Q: The target is a DUF7683 domain-containing protein from Streptomyces: MSCLITSYRIDSDFPDGETDVSDLDVRVLADLIGVPTDRLVDVYRLEERHTAVLGPLTGIEFDLGTREYFLEAVAD

The starting nanobody, numbered sequentially along its chain, is: QVQLQESGGGLVQAGGSLRLSCAASEHSSKIFVLGWFRQAPGKEREFVAAISTASGSTYYADSVKGRFTISRDNAKRTQYLQMSSLKPEDTAVYYCAAGRGFDGSEEEEYYDYWGQGTQVTVSS

A: Every structure and binding outcome here is computed rather than measured.

Q: Does the S29Q, K30D, F32Y variant hold the target more tightly?

A: Seemingly not; its predicted grip loosens greatly, with no reliable pose. In CDR1, Lys30 originally forms a salt bridge with target Glu68 and hydrogen-bonds to the target backbone at Arg9, Ile10 and Ser12, while Phe32 rests against target Tyr8, Val43 and Phe70. Aspartate plausibly repels Glu68, though no mutation is isolated.

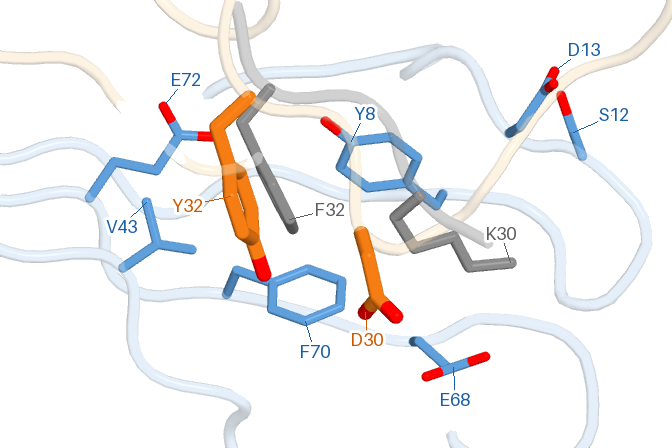
K30D and F32Y (old side chains gray, new orange) near target residues (blue) including Tyr8, Glu68 and Phe70. Only one of the repeated predictions is pictured each time, with dashes for its possible hydrogen bonds; the description keeps to bonds found in a majority of the models.

Q: Does K30R hurt binding?

A: Yes, predicted binding suffers, and the pose becomes uncertain. Arginine keeps the charge, so shape probably matters too: lysine's compact tip may fit among the target's backbone oxygens better than a broad guanidinium.

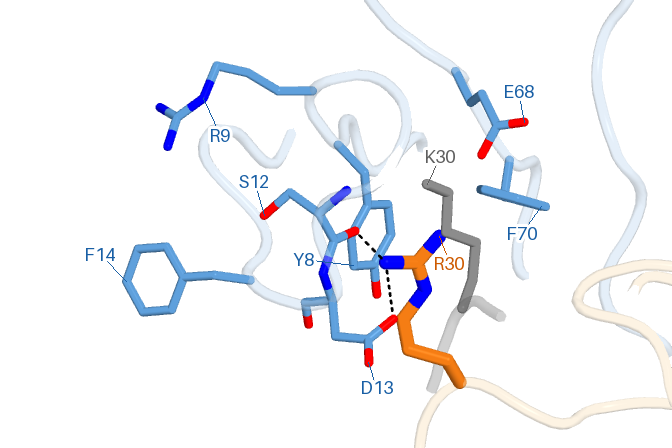
K30R near target Arg9, Ser12 and Glu68.

Q: Would you expect F102L to loosen the hold?

A: No, the modelled hold is about unchanged. In CDR3, Phe102 has no steady partner, whereas leucine meets target Val43 and Glu72. Binder Ser55 loses its backbone hydrogen bond to target Glu18, perhaps offsetting that. The mutation is not kept.

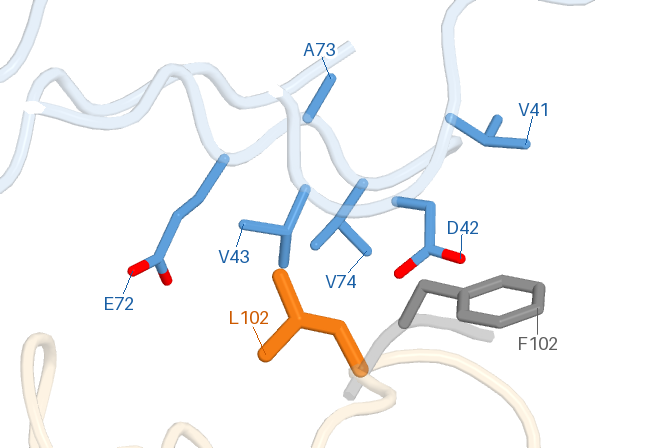
F102L near target Val43 and Glu72.

Q: Claim: D103I improves on the best design so far. Agree or disagree?

A: Disagree; it is predicted to be about equal, so the starting design stays. Asp103 in CDR3 grazes target Val74, while isoleucine lies against target Glu72, to little apparent benefit.

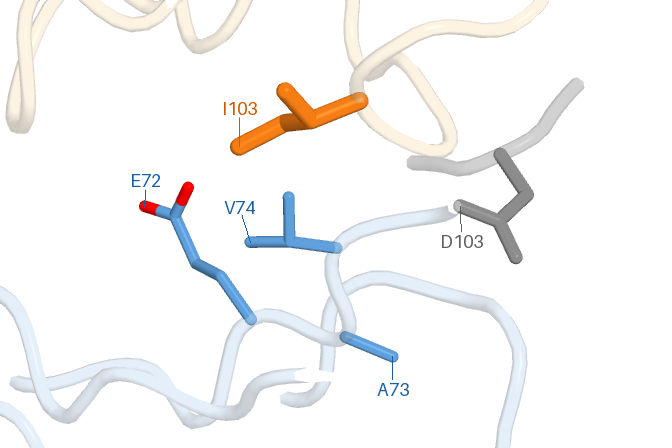
D103I near target Glu72 and Val74.

Q: Does combining A54S, F102L and D103I tighten the grip?

A: Seemingly yes; predicted binding improves, and all three carry forward. In CDR2, Ala54 touches target Thr6 and Pro15; serine keeps the Thr6 contact and hydrogen-bonds to target Glu72. Binder Leu102 meets target Val43 and Glu72 and makes a backbone hydrogen bond to Asp42, while binder Ile103 covers target Val41 and Asp42. Binder Phe32 also reaches Glu72, though the Ser55 bond is lost. Neither CDR3 mutation helps alone, so the gain may come from serine or from the combination.

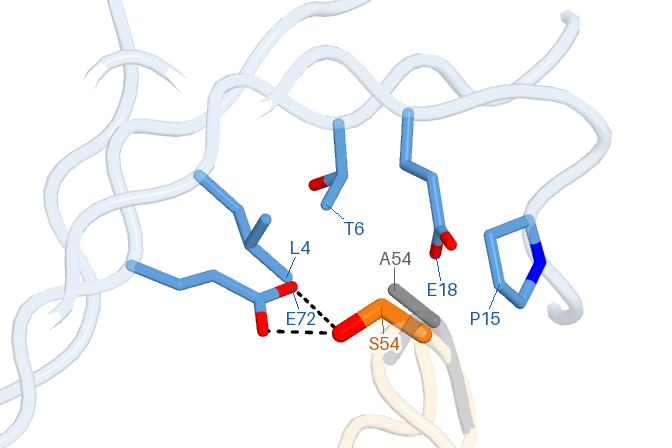
A54S near target Thr6, Pro15 and Glu72.

Q: Do K30Y and L34F hurt binding?

A: Yes, predicted binding falls sharply, and no convincing pose remains. Tyrosine cannot reproduce the salt bridge of binder Lys30, and phenylalanine may crowd the spot where CDR1's Leu34 meets target Phe14. Either could be responsible.

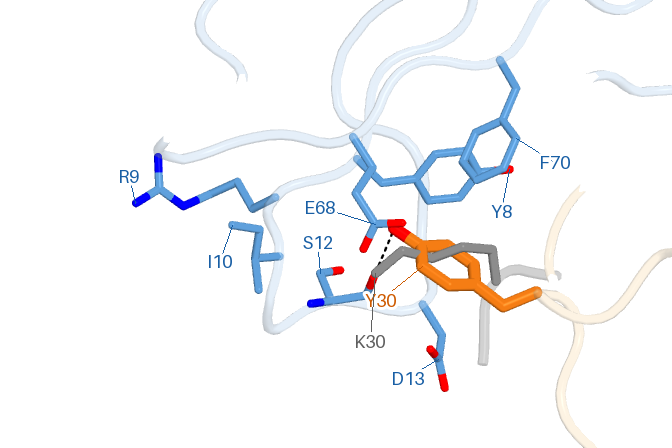
K30Y near target Tyr8, Glu68 and Phe70.

Q: Would you expect S29D to loosen the hold?

A: No, the computed hold stays similar, and the mutation is set aside. Serine and aspartate at this CDR1 position both only brush target Asp13, perhaps too lightly for the added charge to matter.

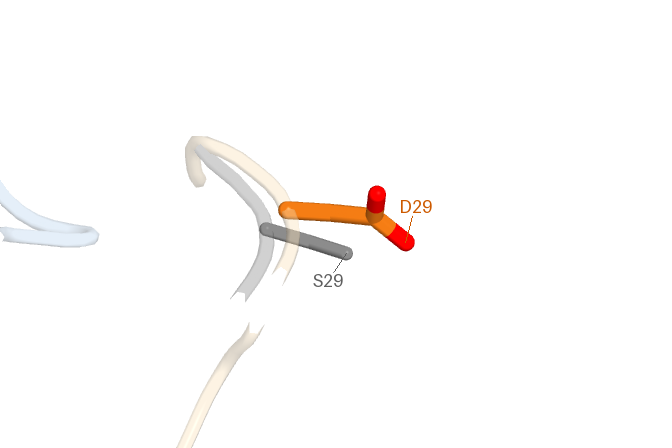
S29D, with no target residue close enough to draw.

Q: Claim: L34Y makes a better binder. Agree or disagree?

A: Disagree; it is predicted to bind far worse, without a dependable pose. Binder Leu34 sits against target Phe14, and a larger ring with a polar hydroxyl probably fits poorly there.

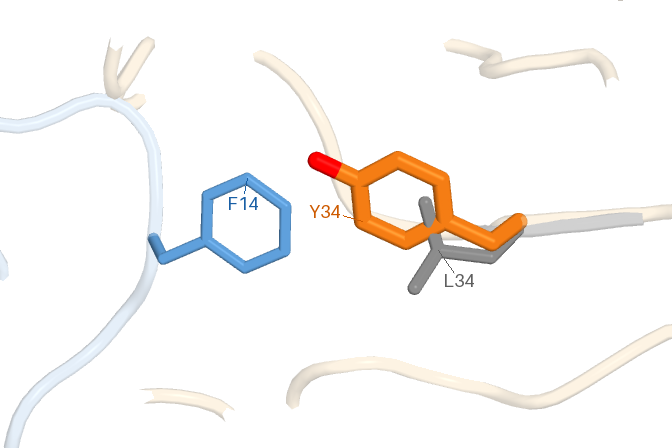
L34Y near target Phe14.

Q: Does the H27R variant hold on more tightly?

A: Seemingly not; its modelled grip is far looser and its placement uncertain. His27 in CDR1 lies along the target loop at Asp11, Ser12 and Asp13. Arginine's charge should suit those acids, so its length or shape may be the difficulty.

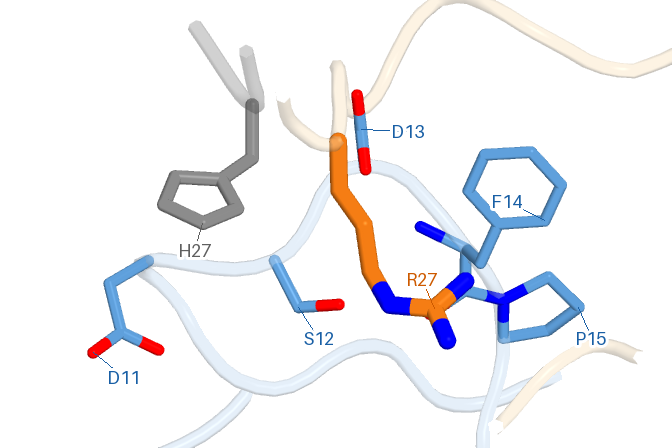
H27R near target Asp11, Ser12 and Asp13.

Q: Do S29R and T53A hurt binding?

A: Yes, severely in the prediction, which settles on no clear pose. Binder Ser29 only skims target Asp13, but CDR2's Thr53 leans on target Phe14 and Pro15. Alanine may give up that packing, or arginine may disturb CDR1; this step cannot separate them.

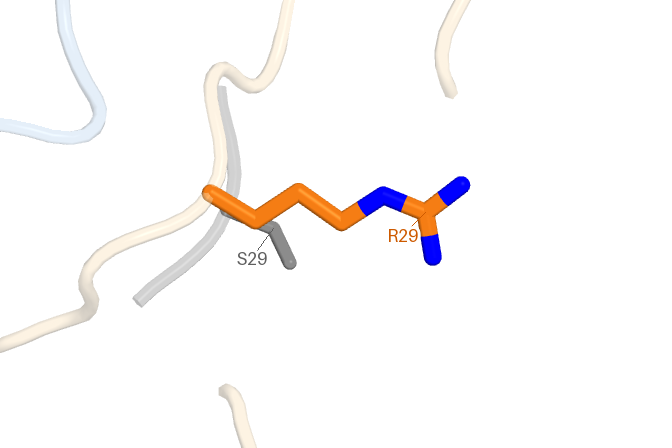
S29R, with no target residue close enough to draw.

Q: Would you expect R100K with Y110K to loosen the hold?

A: No, the predicted hold tightens, and both are kept. Neither CDR3 position touches the target steadily, before or after. Binder His27 gains a hydrogen bond to target Asp13, so the effect may be indirect.

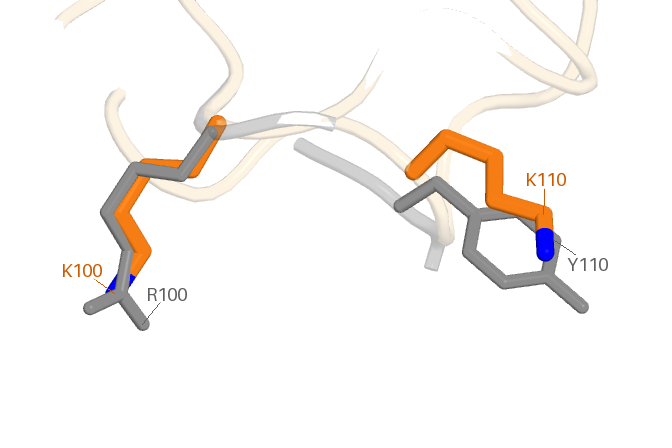
R100K and Y110K, with no target residue close enough to draw.

Q: Claim: S105I improves on the best design so far. Agree or disagree?

A: Agree, it is predicted to bind better and carries forward. Neither side chain at this CDR3 position has a steady target partner, so the contacts do not explain the gain.

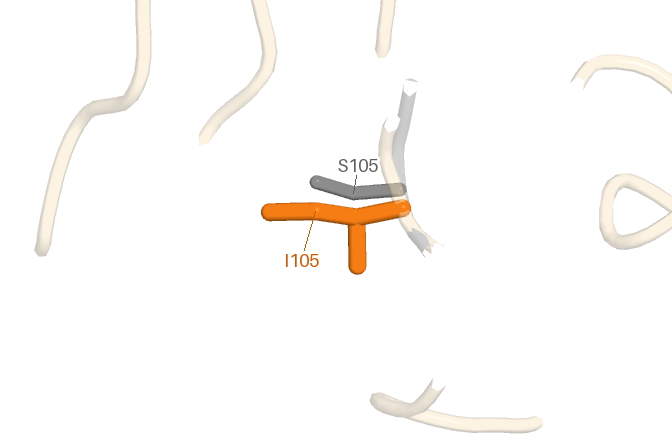
S105I, with no target residue close enough to draw.

Q: Does the E26A, K30E, F32V variant grip more tightly?

A: Seemingly not; its computed grip weakens greatly, leaving no trustworthy pose. Binder Glu26 hardly reaches target Asp13, so the other mutations are likelier causes. Glutamate reverses the charge facing target Glu68, and valine removes the ring lying against target Tyr8, Val43, Phe70 and Glu72.

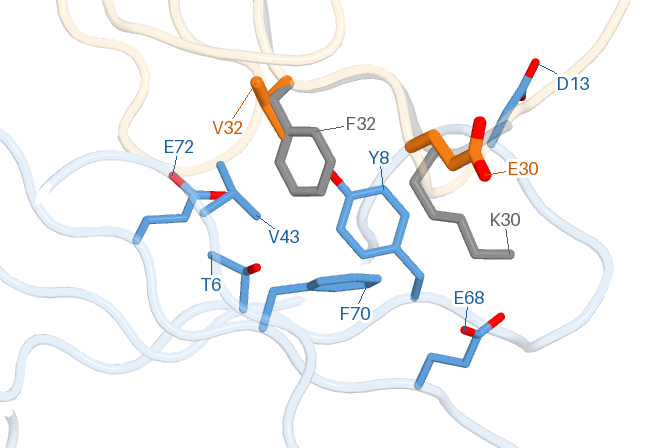
K30E and F32V near target Tyr8, Glu68 and Phe70.

Q: Does S28Q hurt binding?

A: No, predicted binding is essentially unchanged, and serine stays. Neither residue at this CDR1 position makes lasting contact with the target.

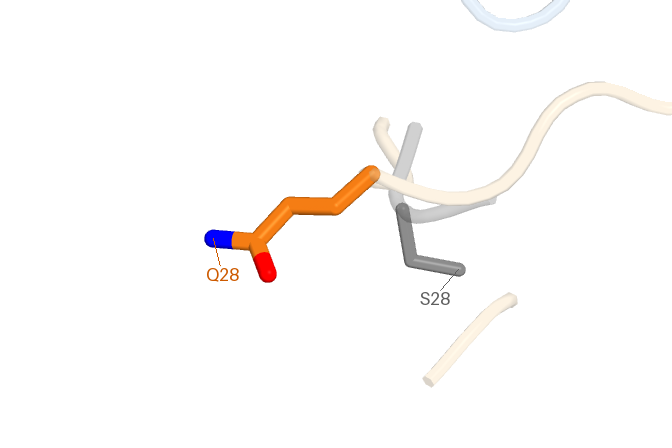
S28Q, with no target residue close enough to draw.

Q: Would you expect I31L, F32I and I103M to loosen the hold?

A: Yes, the modelled hold loosens greatly, and the pose is unresolved. In CDR1, Ile31 touches target Phe14, and its backbone hydrogen-bonds to target Tyr8 and Asp13. Binder Phe32 and Ile103 also supply packing. All three replacements remain hydrophobic, suggesting that shape matters, though none can be singled out.

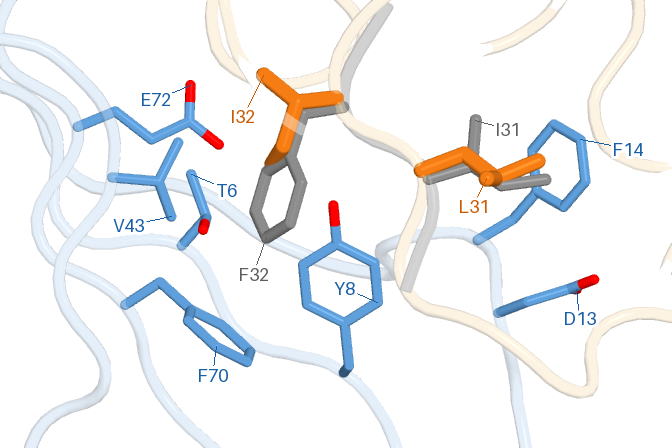
I31L and F32I near target Tyr8, Phe14 and Phe70.

Q: Claim: S28D with L34V makes a better binder. Agree or disagree?

A: Disagree; predicted binding is far worse. Binder Asp28 brings a like charge near target Asp13, and the shorter Val34 loses target Phe14. Binder Ala24 also leaves Phe14, while binder Lys30 and Ile31 lose hydrogen bonds to target Arg9 and Tyr8, respectively. Repulsion and lost packing may both contribute.

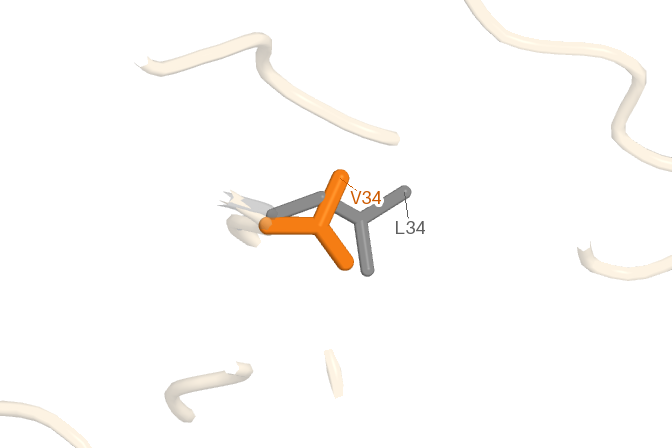
L34V, with no target residue close enough to draw.

Q: Does the H27Y, F32W, Y59V variant hold on more tightly?

A: Seemingly not; its predicted grip is much looser, and the pose shifts. Binder Tyr27 leaves target Asp13, and Trp32 keeps target Val43 and Phe70 but loses Tyr8 and Glu72. CDR2 position 59 has no steady contact either way. Binder Ser28 and Ser29 gain hydrogen bonds to target Asp13, as does binder Ser52 to target Asp42, but the same Ala24, Lys30 and Ile31 contacts vanish as in the previous step. The larger rings may displace CDR1.

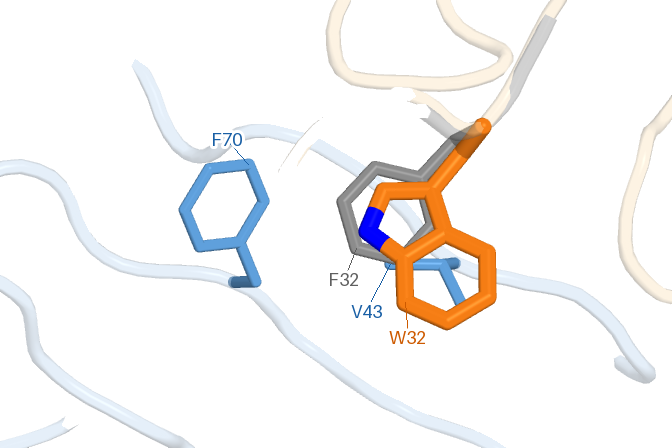
F32W near target Val43 and Phe70.

Q: Which design is best overall?

A: The one carrying A54S, R100K, F102L, D103I, S105I and Y110K, predicted to bind far better than the start, with a confidently modelled interface: QVQLQESGGGLVQAGGSLRLSCAASEHSSKIFVLGWFRQAPGKEREFVAAISTSSGSTYYADSVKGRFTISRDNAKRTQYLQMSSLKPEDTAVYYCAAGKGLIGIEEEEKYDYWGQGTQVTVSS

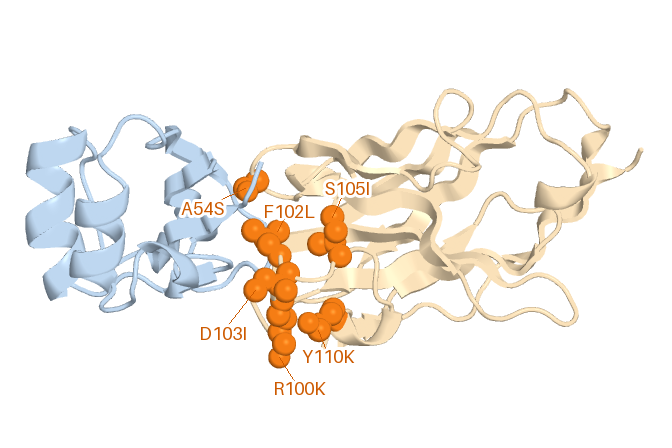
The final complex, with the target pale blue, the binder pale orange and the changed side chains as orange spheres.

Q: What does this target want from a binder?

A: The predictions favor keeping the core of CDR1: lysine at 30 for target Glu68 and the nearby backbone, histidine at 27 beside target Asp13, isoleucine at 31, and phenylalanine at 32 against target Tyr8, Val43 and Phe70. They favor surrounding target Phe14 with binder Ala24, Ile31, Leu34, Thr53, Asn74 and Arg77, the last also pairing with target Asp13.

Small, polar Ser54 and aliphatic Leu102 and Ile103 in the binder are favored as a set, engaging target Glu72 and Val41 through Val43. Binder Lys100 with Lys110, and Ile105, are favored without steady contact.

The predictions argue against arginine at binder position 27 or 30 and tyrosine at 34. Less certainly, since these mutations come in groups, they discourage an acid at 30 or a change of size at 32 or 34.